The target is a DUF7053 domain-containing protein from Dothideomycetes, possibly a single domain of it, with the sequence: MFSFNTTAKLHHVTALPVGTTFEAAMEKLQNHDLLMKLDPELHSYETLAPEDATPNTKRYKVTDHMHALPKGLWESTVTFESQITNTDDGVIWVIKAPLGLVQHTSWTVVRNADAGKGKGKEKAADGEESADGEESTQEQSELSLVEEVEIKASRLLVGTVKSKCEENWRGVHGRFIGHLQGVPVKA

The starting binder is a nanobody (VHH) with the sequence: QVQLQESGGGLVQAGGSLRLSCAASERITEDMSFGWFRQGPGKEREFAAAIILIVGRTYYADSVKGRFTISRDNDKNTVYLQMNSLKPDDTAVYYCAARKRPRLRGLGREETYDYWGQGTQVTVSS

Predicted complex (target, then binder):
């Protein structure tokens, strides 16, 4: 078998509820327990020792349920490492899973004024200009969650993982929004 | 505090190449981001390139995209700017900048960076 690693990329944008402040969104987004529980298949996780190379990164050994067997008979699980880094404008979530799968996800809270005004956003490294948003600071309810996903895996695996991400992202974002609105998310 | 030292500047003919180096006084961690800015004669300082180390994500100004490459070498505690196909308009003082706290956007803004080098002169003759 001659499989080579390849990369798939996804980009998703979800408008946050009217009245959501940047600070409120960041508080929830940087709650790692909350983030991991957005996955309905989460079984458990444990905190791992930090690494000197990534002092702002928390490491977790995560165990998810796998539904390869009939429910109620027995339970299969998979274990992987999540590395979650809080940033000034969001969170970076790196998953290192079996079979050489590496997934880099970033979630960023951005102003809709940039997204609503700037379809075809500039491609320079400074891809957003928050200075123009100063005049519209009273529109704090106009925020969006921007998700960027990069999946690196074998050619045989990357398509399946990409398809699962495309199937599930609206549900994940919806559960996050539930937390912003104070709706209990089922444990 | 992080101190940054640029090197590798000099005089080069148009079409040539140079590699700039930015050495950091502290060990570079994956949480850091680096940027290169430049200031040409009579111009305001402008963004050239940036890298977010933790995800390896790079950004370039349109004026240098395809010609410049930012990279890092953690073994030598150094970030590089490889500059190819140089033009007289690339003549400038080049500054390395760094940020310890991670940020995903706004890496082309000078205000994003907390630490700056002294600069190294690049002169591209026609």

The site comprises two target loops, around A53–N56 and T87–G90, and a strand surface bearing I92, H104, S106, T108 and E148. Initially the binder's CDR1 meets the first loop, CDR2 rests on the strands, and CDR3 runs along the acidic second loop. Residues are numbered sequentially along each chain, not by an antibody scheme. All structures are computed, and every statement about binding is a prediction from a modeled interface rather than a measurement.

The first step combines V55I and E110P. Binder V55 lies against target I92 and H104, while E110 has no stable partner. The pair outperforms the starting design in silico and becomes the running best. I55 keeps the same neighbors, P110 stays out of contact, and binder L104 now reaches target T108. Isoleucine may fill its patch better, or proline may stiffen CDR3, but the effects cannot be separated.

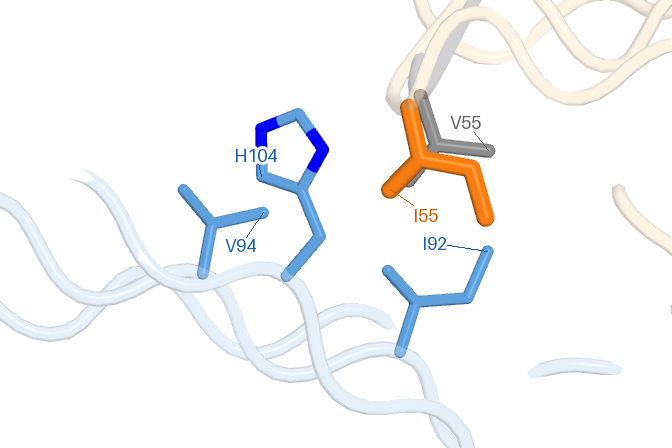
V55I beside target I92, V94 and H104, with the old side chain gray, the new one orange and target residues blue. Only one of the repeated predictions is pictured each time, with dashes for its possible hydrogen bonds; the text follows the consensus of the predictions, so the two can differ.

Next come R101K, L107F and G108S in CDR3. R101 forms a salt bridge with target D88, the L107 backbone hydrogen-bonds to target E122, and G108 grazes that glutamate. The set is predicted to diminish binding sharply and is discarded. The pose shifts: K101 loses steady contact, F107 and S108 bond to target D126, and binder R57 loses its bond to target S106 and nears the like-charged target K9. This broad rearrangement probably accounts for the loss.

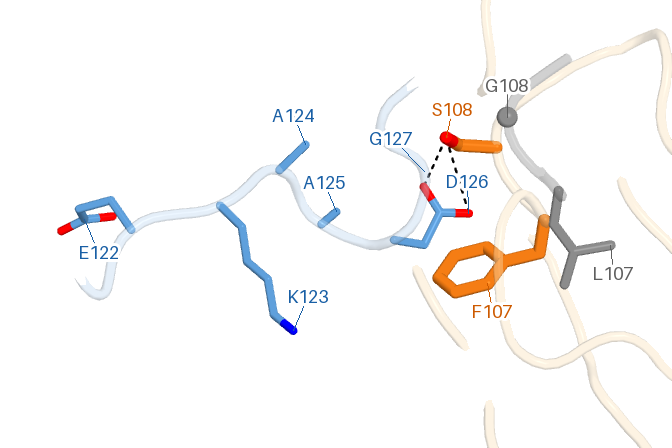
L107F and G108S with the target stretch from E122 to G127.

R99K alters another CDR3 arginine paired with target D88. This single change is predicted to boost binding and is carried forward. Lysine preserves the salt bridge, and binder R103 gains contact with D88, although R105 leaves target T108. The smaller cationic group may let CDR3 settle more comfortably against the acidic loop.

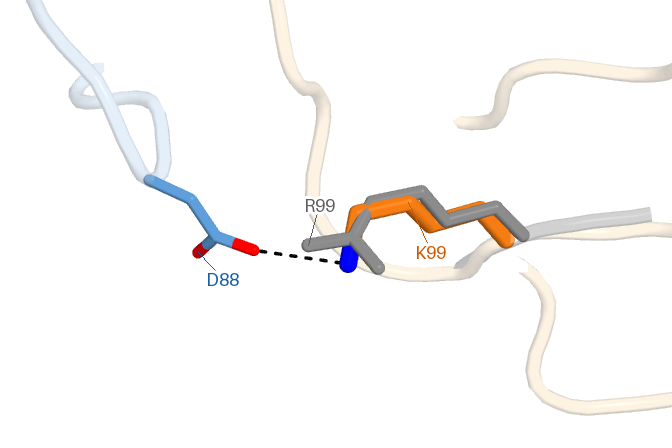
R99K next to target D88.

S33A and R57K follow. Binder S33 makes no lasting contact, whereas R57 hydrogen-bonds to target S106 and pairs with target E148. Predicted binding is essentially unchanged, and neither is kept. K57 retains the salt bridge without the hydrogen bond, suggesting that this bond is dispensable.

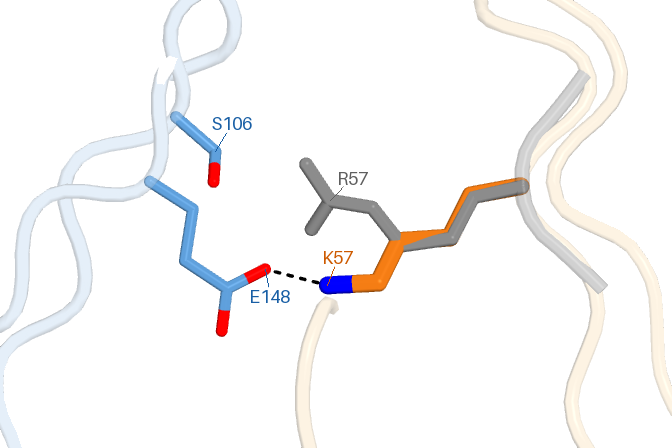
R57K with target S106 and E148.

The fifth step introduces I55Y, L104T and R105F. I55 touches target I92 and H104; L104 covers target T87, I92, S106 and T108; R105 meets target V110 and bonds to the D114 backbone. The variant underperforms the running best by a wide margin in silico and is dropped. Both aromatic residues gain contacts, but T104 gives up T87, I92 and S106, and the D114 bond disappears. Lost nonpolar coverage at binder position 104 is one plausible cause.

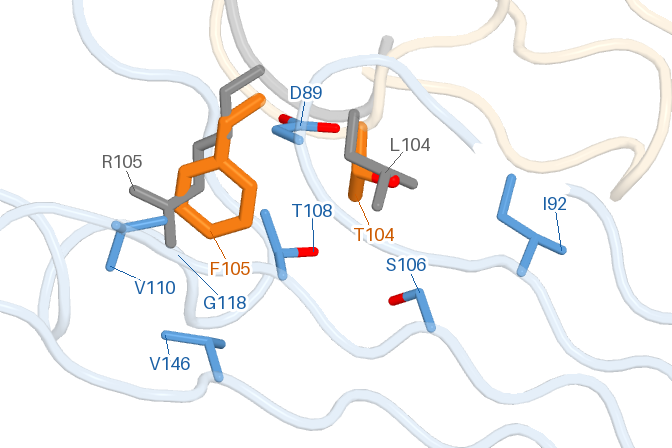
R105F and L104T among target D89, I92, S106, T108, V110 and V146.

D31V replaces a CDR1 aspartate that lies along target T54, P55 and N56 and hydrogen-bonds to N56. It is predicted to diminish binding and is not retained. Valine merely touches N56, and neighboring binder E30 loses its backbone bond to target A53. A branched, nonpolar side chain appears to fit poorly against this polar loop.

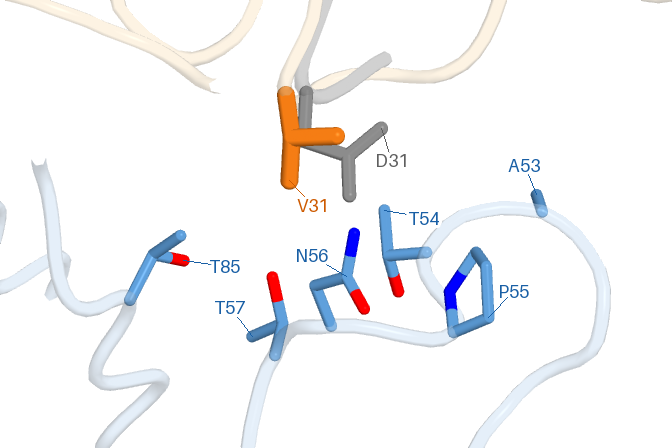
D31V beside target A53 through T57, and T85.

I54G, Y59R and R109L are then made together. Of the original residues, only I54 steadily touches the target, at I92. A large drop in binding is predicted, so the running best stands. None of the replacements holds a contact. Glycine removes hydrophobic packing and may loosen CDR2, though indirect effects of the other changes remain possible.

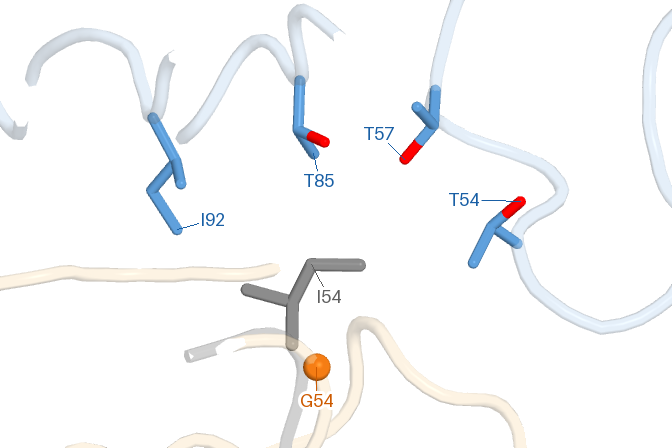
I54G with target T54, T57, T85 and I92.

The eighth step brings E30D, R103P and L104Y. E30 contacts target A53 and T54, R103 leans on target D88, and L104 occupies its patch around target I92. This combination underperforms in silico and is set aside. D30 keeps the old contacts and Y104 bonds to target S106 and E148, but the pose moves, separating binder I55 from I92 and breaking the salt bridge from binder R101 to D88. Tyrosine's bulk or proline's rigidity could be responsible.

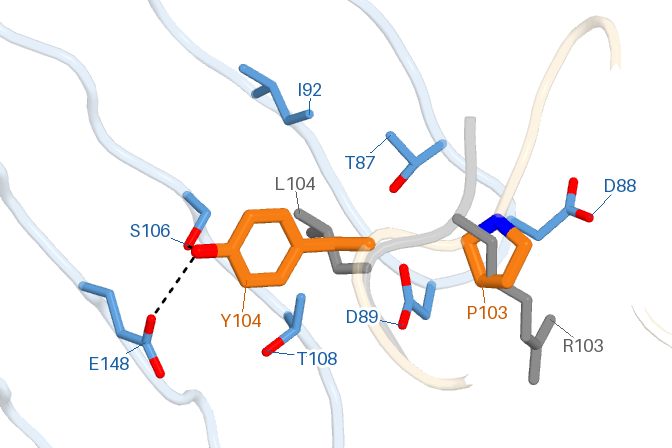
L104Y and R103P near target D88, D89, I92, S106 and E148.

G108E places an acid at a CDR3 position with no regular target partner. The variant ties with the running best in silico and is not adopted. Glutamate finds no partner either, consistent with a position outside the working interface.

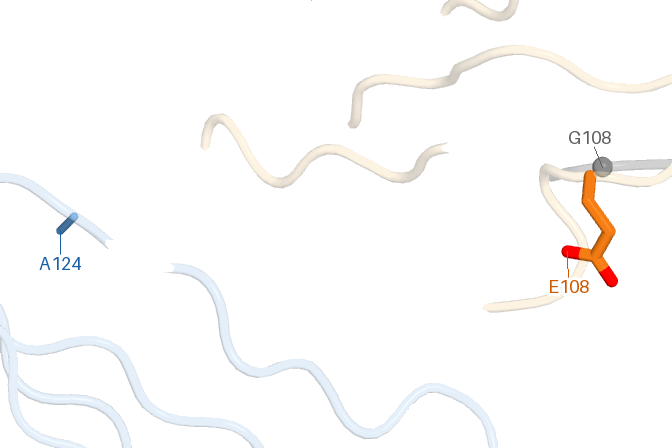
G108E with target A124.

The tenth step joins T29F and R101K with G108E. T29 rests on target P55, R101 pairs with target D88, and G108 is free. Together they are predicted to boost binding, and all three enter the running best. F29 spans target A53 and P55, while K101 trades the salt bridge for packing against target N56, N86, T87 and D88. Binder D31 gains bonds to target T57, and the K100 backbone bonds to N56. Since G108E alone is neutral, closer packing at binder position 29, 101 or both is the likelier explanation.

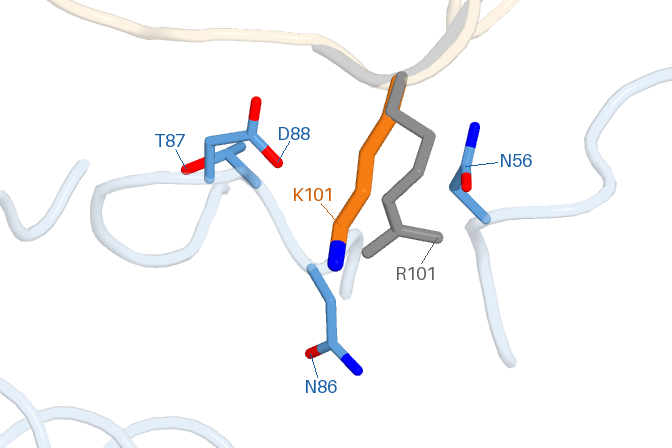
R101K amid target N56, N86, T87 and D88.

R27F, E30H and D31V all fall in CDR1. R27 and E30 touch target A53, with E30 also bonding through its backbone, and D31 bonds to target N56 and T57. In silico the trio underperforms, and it is rejected. F27 and V31 make no persistent contact, H30 only brushes target P55, and binder K100 and K101 let go of N56. Withdrawal from this loop probably explains the result, echoing D31V alone.

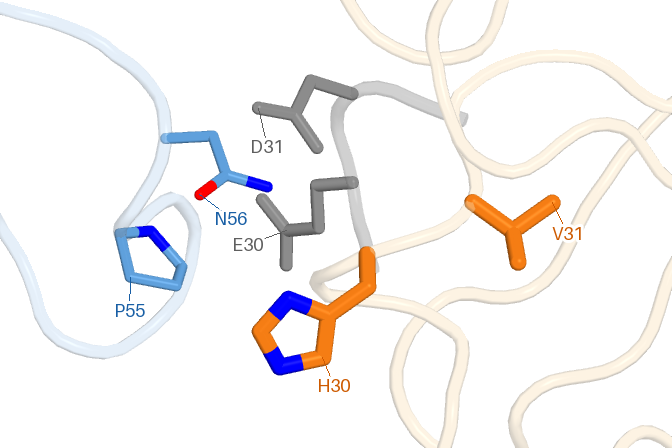
D31V and E30H near target P55 and N56, with the old binder superimposed on the new pose.

E30L changes only the glutamate that touches and bonds to target A53. Predicted binding holds level, leaving the running best in place. Leucine reproduces both the packing and the backbone hydrogen bond, so the charge seems unimportant here.

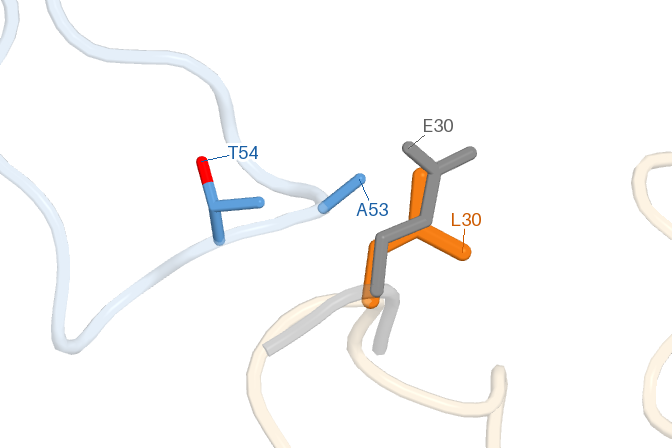
E30L beside target A53 and T54.

D31S shortens the residue that contacts target T54 and bonds to target N56 and T57. The variant performs about equally in silico and is not taken up. Serine only skims the loop, and the backbone bonds from binder E30 and K100 vanish. New contacts, from binder I28 to target P55 and a K101 salt bridge to target D88, may compensate. A small polar residue seems more tolerable here than valine.

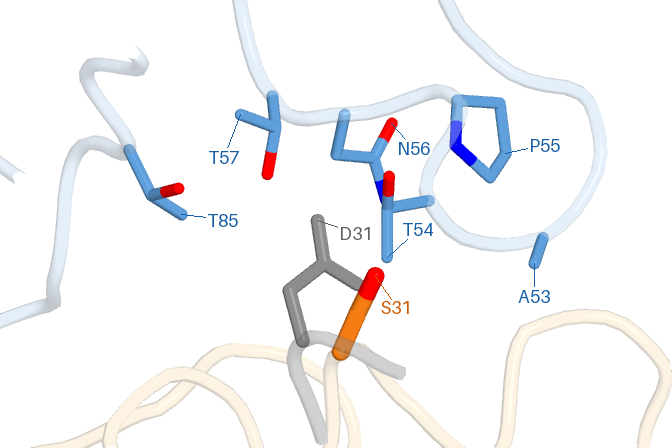
D31S alongside target A53 through T57, and T85.

D31Q and K99Y alter that same hydrogen-bonding aspartate and the lysine paired with target D88. The two are predicted to diminish binding and are abandoned. Q31 still bonds to the target N56 backbone but not to T57, and Y99 offers D88 a neutral hydrogen bond. Although binder K101 gains a salt bridge to D88, either the lost charge at 99 or the longer side chain at 31 may be costly.

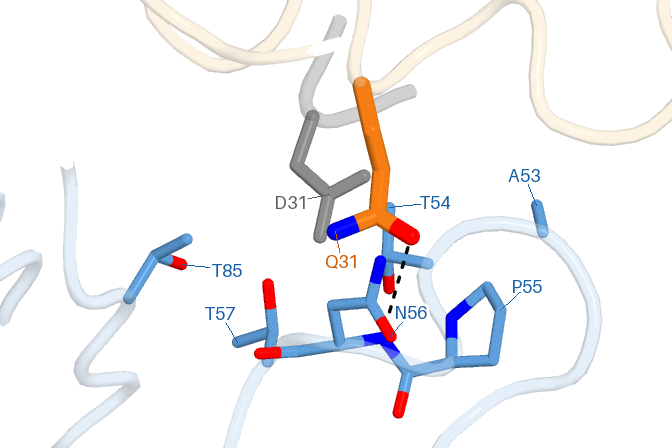
D31Q with target T54, P55, N56 and T57.

K100Q and K101R concern adjacent CDR3 lysines. K100 bonds to target N56 through its backbone, and K101 lies against target N56 and N86–D88. No appreciable change in binding is predicted, and both lysines stay. Q100 keeps the backbone bond, while R101 leaves N56, pairs with D88 and bonds to target Q30. The exchanged contacts may roughly balance.

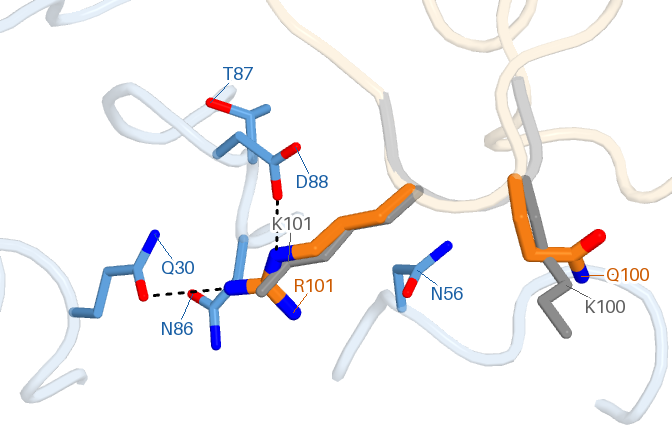
K101R and K100Q with target Q30, N56, N86, T87 and D88.

L104I moves the branch point of the side chain covering target T87, I92, S106 and T108. It matches the running best in silico, so leucine remains. Isoleucine holds those contacts and the backbone bond to target D89, and adds target G90. Either aliphatic shape apparently serves.

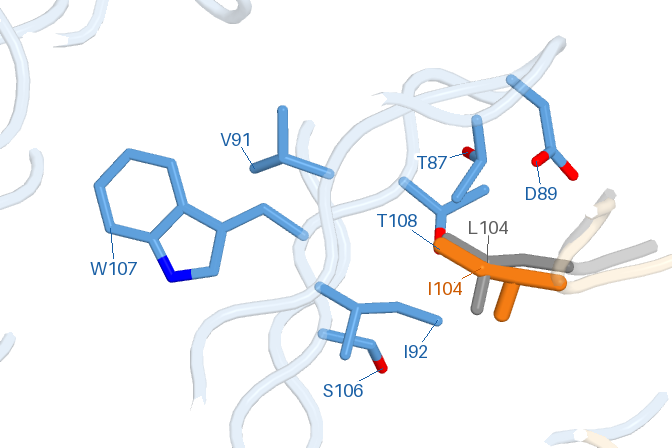
L104I against target T87, D89, I92, S106 and T108.

The overall best design comes from the tenth step and carries T29F, V55I, R99K, R101K, G108E and E110P. It far outperforms the start in silico, and its interface is modeled with confidence.

Its sequence is: QVQLQESGGGLVQAGGSLRLSCAASERIFEDMSFGWFRQGPGKEREFAAAIILIIGRTYYADSVKGRFTISRDNDKNTVYLQMNSLKPDDTAVYYCAAKKKPRLRGLERPETYDYWGQGTQVTVSS

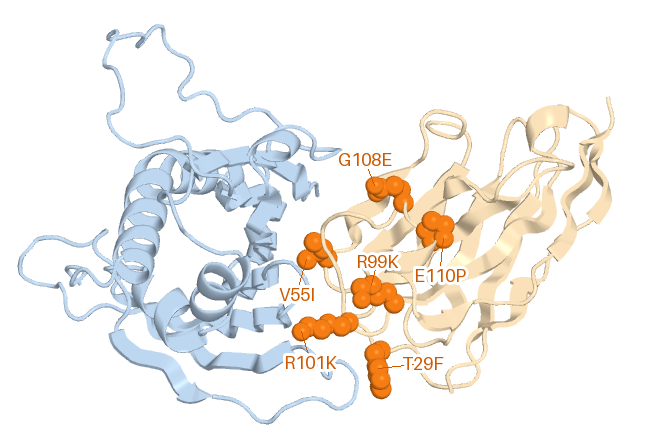
The final complex, with the target pale blue, the binder pale orange and side chains that differ from the start as orange spheres.

The predictions favor a binder that engages both target loops and the strands together. In CDR3, they favor positive charge facing target D88: lysine over arginine at 99, and either residue at 101. The backbones of binder P102, L104 and R105 bond to target D88 and D89. Over the strands, the preferred designs have medium-sized aliphatic residues, isoleucine at binder positions 54 and 55 and leucine or isoleucine at 104, with a cation at 57 facing target E148. In CDR1, the favored arrangement has phenylalanine at 29 and aspartate or serine at 31, while position 30 needs no charge.

The clearest single change to avoid is valine at binder position 31. Glycine at 54, tyrosine at 99 and threonine or tyrosine at 104 also appear only in designs with weaker predicted binding, though always alongside other changes. More generally, the predictions disfavor gaining hydrogen bonds at the cost of a shifted pose or lost packing around target I92.